A glutamate on an exposed helix of DhaM, the phosphoryl donor subunit of PEP-dependent dihydroxyacetone kinase 2 from Listeria innocua serovar 6a, lay at the centre of the site covered by a 121-residue nanobody. All structures and outcomes described here were computed, and none was tested experimentally.

Target sequence: MISIVLVSHSQKITEGLQEMIVEMVGDTVHIISSGGTGDGRLGTNALMIADNIATCTNSEHIYIFCDIGSAILSAETALELLDTELLEKTTIIDAPLVEGAFTAAVQSLVNPSKEAILQELTNVH

Starting nanobody: EVQLLESGGGEVQPGGSLRLSCAASGFTFSDYLMSWYRQAPGKQREWVSTINDGGDTEYAESVKGRFTISRDNAKNTLYLQMSSLRAEDTAVYYCAAAKIFSRWSKVDRYWGQGTLVTVKP

Folding the sequences together gives this model.
């Protein structure tokens, strides 16, 4: 099982994307909405992202997708805060949030290995 | 050899201000995320703030609006401007440098020795 963590300044963007992906892949992939500040404001929250990653202890790997610049900083800060076990199975993906997250989720239904997912993501712009 | 040397700590009254500095050497400063952490007596070390090479910043909620992180890549120096200081800000403040190798799920991390900030009642 893999986990996909969605990061954006907007909680509504990440919730909507989560809903769309879950409709396609169901419960076979753990999709986590981590956009916004956690209190309904626009922004990001690195501690919230790190806490959400910490719930993914049963995942073979955790993939983070971000929409824009300061969301990437928050995701990187979250990696800095993780213990070693979680860090070793977490990757921030350099791919567009919507297309990249869909591609990773769908690819995981065919072959959930990190190698297969990363290979498929090389084709996303 | 990597070195991070903090300075600027000291005693201050509540509501006061301090500016911390961290002089860095032994690595390519602009490649690293720079962070401040703090550890109060008897507590675990906690994250305070982070800044990337482009100047984007993030803050713990407890310091947002009162602390400002900045960096000077030409001088290899990280700063923390602290204002509206409170007794709960009393801690040893640590400079940290991290390079994120996300494709390999790896973080190279270095720590400074710390500088003490005391906010007196």
């Amino acid at each position: 099982m893999i986990s996909i963590v969605l990061v954006s300044h907007s909680q509504k963007i990440t919730e909507g994307l989560q809903e769309m992906i879950v409709e396609m892949v169901g419960d076979t992939v753990h999709i986590i909405s981590s956009g916004g500040t956690g209190d309904g404001r626009l922004g990001t929250n690195a501690l919230m992202i790190a806490d959400n990653i910490a719930t993914c202890t049963n995942s073979e790997h955790i993939y983070i997708f971000c929409d824009i610049g300061s969301a990437i900083l928050s995701a990187e800060t979250a990696l800095e805060l993780l213990d070693t076990e979680l860090l070793e199975k977490t990757t921030i993906i350099d791919a567009p949030l919507v297309e990249g997250a869909f591609t990773a989720a769908v690819q995981s239904l065919v072959n959930p290995s990190k190698e297969a997912i990363l290979q498929e993501l090389t084709n996303v712009h | 050899e990597v070195q991070l040397l903090e300075s600027g700590g000291g005693e201050v009254q509540p509501g006061g201000s301090l500016r911390l500095s961290c002089a860095a050497s032994g690595f390519t400063f602009s490649d690293y995320l720079m962070s401040w952490y703090r550890q109060a007596p008897g507590k675990q070390r906690e994250w305070v703030s982070t800044i990337n090479d482009g100047g984007d910043t993030e803050y713990a909620e407890s310091v947002k609006g009162r602390f400002t992180i900045s960096r000077d890549n030409a001088k290899n120096t990280l700063y923390l401007q602290m204002s509206s200081l409170r007794a709960e800000d009393t801690a040893v403040y640590y400079c940290a440098a991290a390079k994120i190798f996300s494709r390999w799920s790896k973080v190279d991390r270095y720590w400074g020795q710390g500088t003490l900030v005391t906010v007196k009642p």

Residues were numbered sequentially along each chain, without an antibody numbering scheme. The central glutamate, target E80, was surrounded by binder S35, Y37, A98 and R109, while CDR3 extended to the target strand at T90 to I92. Each candidate was built on and compared with the current lead, initially the starting nanobody.

The first candidate carried L33Q in CDR1, where the leucine rested against target E76. Predicted affinity fell sharply, and no reliable pose emerged. Glutamine may have given up the leucine's packing without supplying a charge suited to this acidic helix.

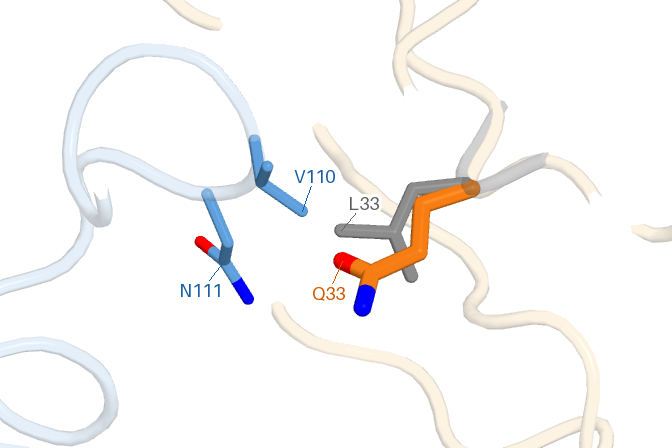
L33Q near target V110 and N111, with the old binder laid onto the new pose (old side chain gray, new orange, target residues blue). Dashes in these pictures mark polar contacts in a single prediction; a bond that most other predictions lack is treated as absent in the text.

T50Y+I100N altered a threonine that grazed target L73, T77 and E80 and a CDR3 isoleucine that lay against target E76. The pair was predicted to be strongly deleterious, and the binder could not be placed with confidence. Crowding by tyrosine or loss of the isoleucine's nonpolar contact could have been responsible.

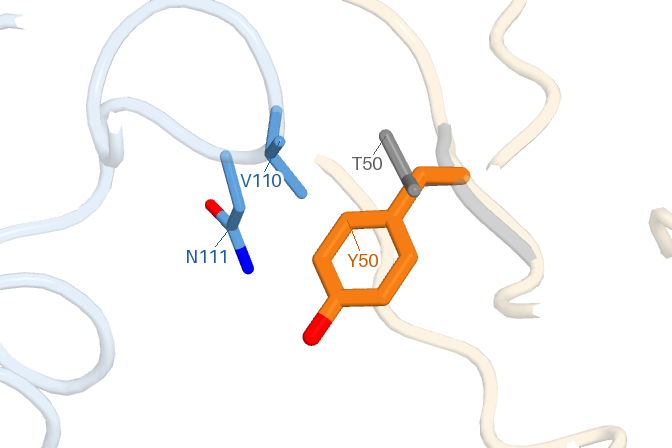
T50Y with target V110 and N111, the old binder superimposed on the new pose.

S102D replaced a CDR3 serine that touched target I92 and hydrogen-bonded to its backbone. A large fall in predicted affinity followed, with no dependable pose. Aspartate lacks the hydroxyl donor, and its charge was probably poorly accommodated beside the strand.

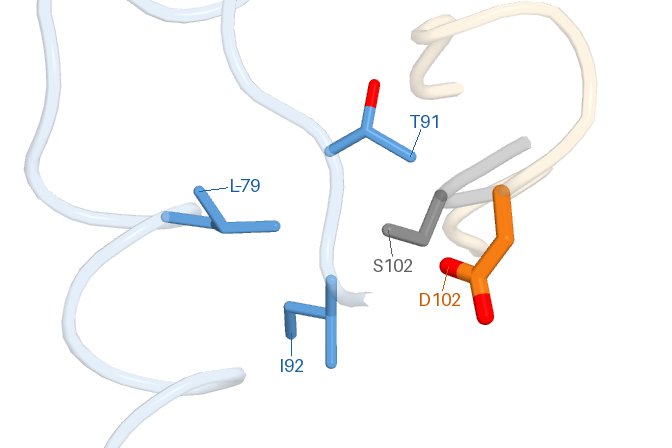
S102D with target L79, T91 and I92.

S105N changed another CDR3 serine, which contacted target E88 and hydrogen-bonded to T91 and the backbones of E88 and T90. Predicted affinity rose slightly, and this candidate became the current lead. Asparagine lost the bond to E88, kept the other contacts and bonded to target K114, plausibly through its longer reach. Binder Y37 also gained a hydrogen bond to target E80.

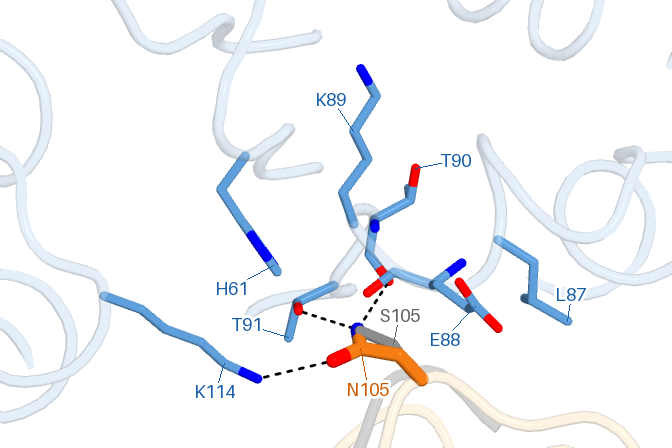
S105N with target E88, T90, T91 and K114.

L33R returned to the leucine lying against target E76. The replacement was predicted to be strongly beneficial and was carried forward. Arginine preserved that packing, formed salt bridges with target E76 and E80, and hydrogen-bonded to T77, suggesting that a long, cationic side chain complemented the acidic helix. Binder E58 shifted from target A46 toward L73 and T77, and binder S35 lost its bond to E80.

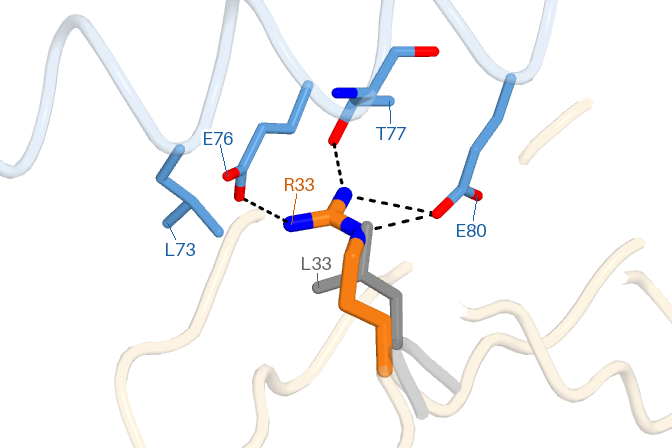
L33R with target L73, E76, T77 and E80.

In D56L+V107M, the original CDR2 aspartate only brushed target L73, and the CDR3 valine sat against target L87. Predicted affinity rose, and both replacements entered the current lead. Binder L56 made marginal contact with target G69, S70 and L73, M107 spanned target E80 and L87, and binder I100 now reached target L79. Wider nonpolar packing or removal of a negative charge near an acidic surface may have helped, but the replacements were not tested separately.

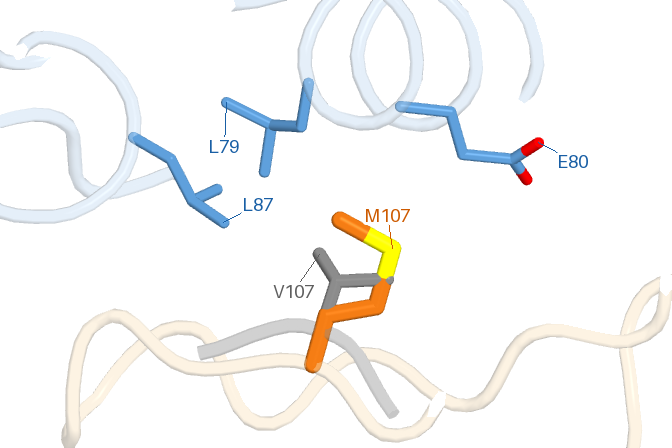
V107M with target L79, E80 and L87.

The reversion R33L removed the arginine that engaged target E76, T77 and E80. Predicted affinity probably fell, and arginine was retained. Leucine lay against both glutamates but could not pair with their charges, and binder N52 and E58 lost their packing on target L73. The direction agreed with the earlier L33R result, although with less certainty.

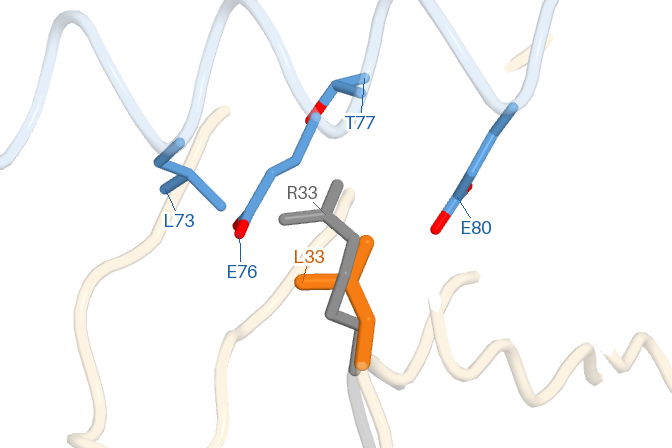
R33L with target L73, E76, T77 and E80.

T50W replaced the CDR2 threonine that lightly touched target L73 and T77. It was predicted to be highly deleterious and left the pose unresolved. The space beside the helix was probably too small for an indole ring, a reading also compatible with the tyrosine-containing candidate.

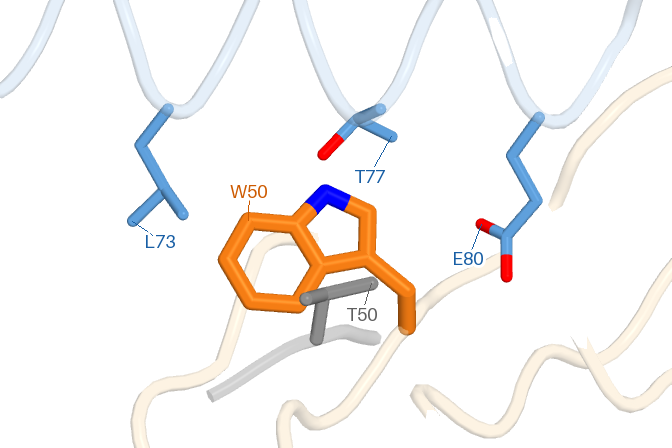
T50W with target L73, T77 and E80.

S35N altered a CDR1 serine that by then made only glancing contact with target E80. Predicted affinity fell. Asparagine hydrogen-bonded to E80, and binder W47 gained contact with target A46, but binder Y37 lost its own bond to E80. The contacts of binder I100 with target L79 and of the binder R103 backbone with target K114 also disappeared, so the new bond seemed to come at the expense of existing interactions.

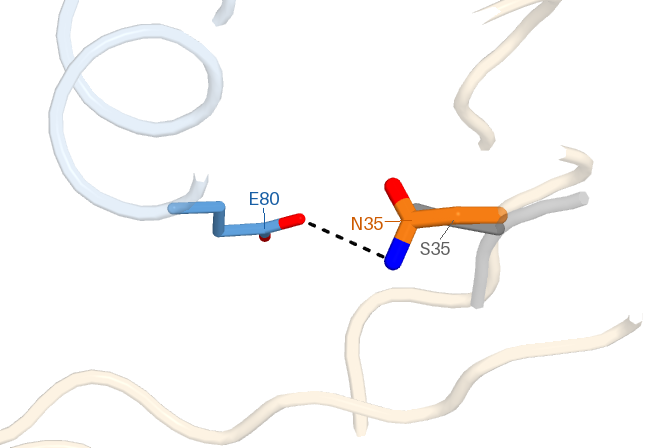
S35N with target E80.

R33A+N105K exchanged both the arginine paired with target E76 and E80 and the asparagine bonded to target T90, T91 and K114. Predicted affinity fell steeply, and no credible complex was obtained. Alanine could not form the salt bridges, and lysine may have been repelled by target K114, but their shares of the loss remained unknown.

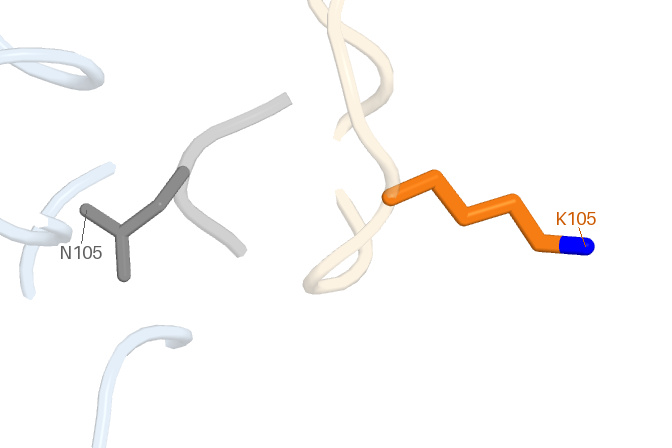
N105K, with the old binder laid onto the new pose and no target residue close enough to be drawn.

A98R replaced a CDR3 alanine lying against target E80. This candidate was predicted to be strongly deleterious. Arginine touched E80 without forming a salt bridge, while binder S102, R103 and R109 lost interactions with target I92, K114 and E80, respectively. New contacts, including a salt bridge from binder K106 to target E88, did not compensate. The added bulk probably displaced CDR3.

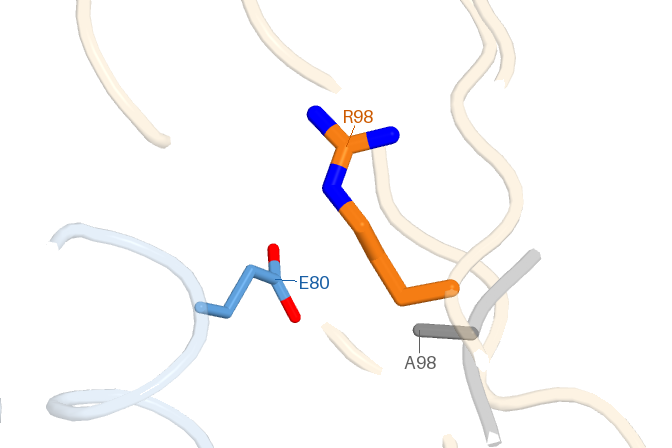
A98R with target E80.

T50Q+R109Y changed the threonine bordering target L73 and T77, together with a CDR3 arginine that lay along target E80 and bonded to its backbone. The fall in predicted affinity was large, and the binder's placement was uncertain. Crowding at position 50 and loss of the arginine's bond and charge were both plausible causes.

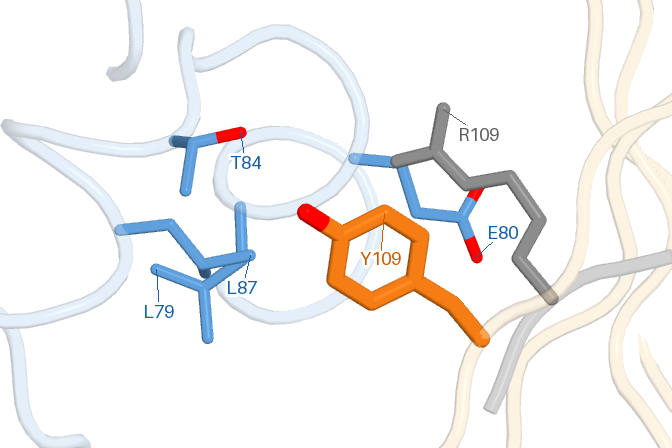
R109Y with target L79, E80, T84 and L87.

I100K replaced the isoleucine nestled against target E76 and L79. Predicted affinity fell markedly, with no trustworthy pose. Despite the nearby glutamate, this position appeared to need nonpolar packing, consistent with the earlier candidate containing I100N.

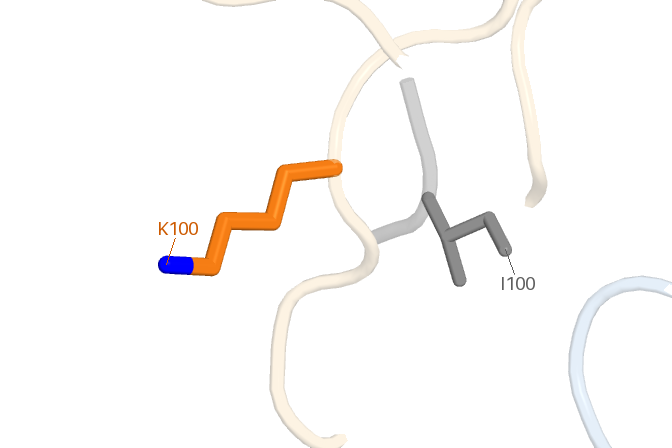
I100K, with the old binder superimposed on the new pose and no target residue within drawing range.

The reversion N105S removed the asparagine that touched target E88 and bonded to T90, T91 and K114. It was predicted to be neutral, and the current lead was kept. Serine maintained these contacts except that with K114. Binder S102 gained packing on target I92, whereas binder I100 and R103 lost their contacts with target L79 and K114. Asparagine's earlier advantage therefore seemed marginal or dependent on the rest of the sequence.

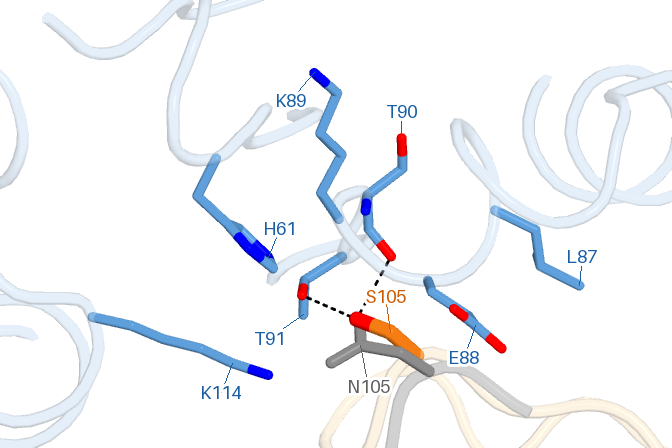
N105S with target E88, T90, T91 and K114.

The best design overall was L33R+D56L+S105N+V107M. Its predicted affinity was far above that of the starting nanobody, and its interface was modelled with moderate confidence.

Final sequence: EVQLLESGGGEVQPGGSLRLSCAASGFTFSDYRMSWYRQAPGKQREWVSTINDGGLTEYAESVKGRFTISRDNAKNTLYLQMSSLRAEDTAVYYCAAAKIFSRWNKMDRYWGQGTLVTVKP

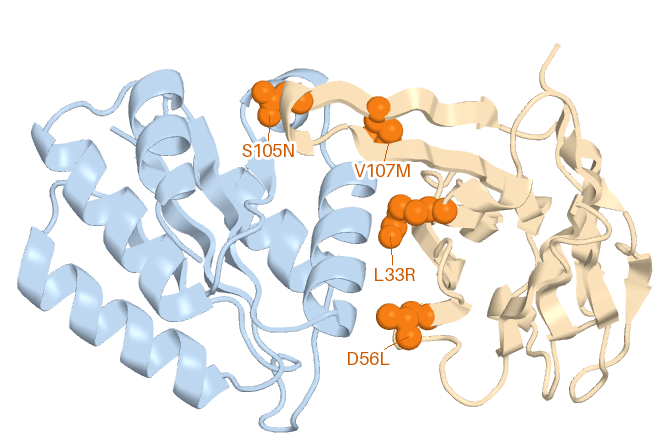
The whole final complex, with the target pale blue, the binder pale orange and side chains that differ from the start shown as orange spheres.

Taken together, the predictions favored a binder that met target E76 and E80 with arginine at position 33, the clearest individual gain, supported around E80 by binder Y37, a small residue at 98 and R109. They favored nonpolar isoleucine at 100 against target E76 and L79 and, as a pair, leucine at 56 and methionine at 107. Along the target strand from T90 to I92, they favored small, uncharged hydrogen-bonding side chains: serine at 102 and either asparagine or serine at 105. They disfavored glutamine at 33, asparagine at 35, bulk at 50 and aspartate at 102. Added positive charge was predicted to help at 33, where it paired with the glutamates, but was deleterious at 98 and 100, where fit and packing appeared to matter more.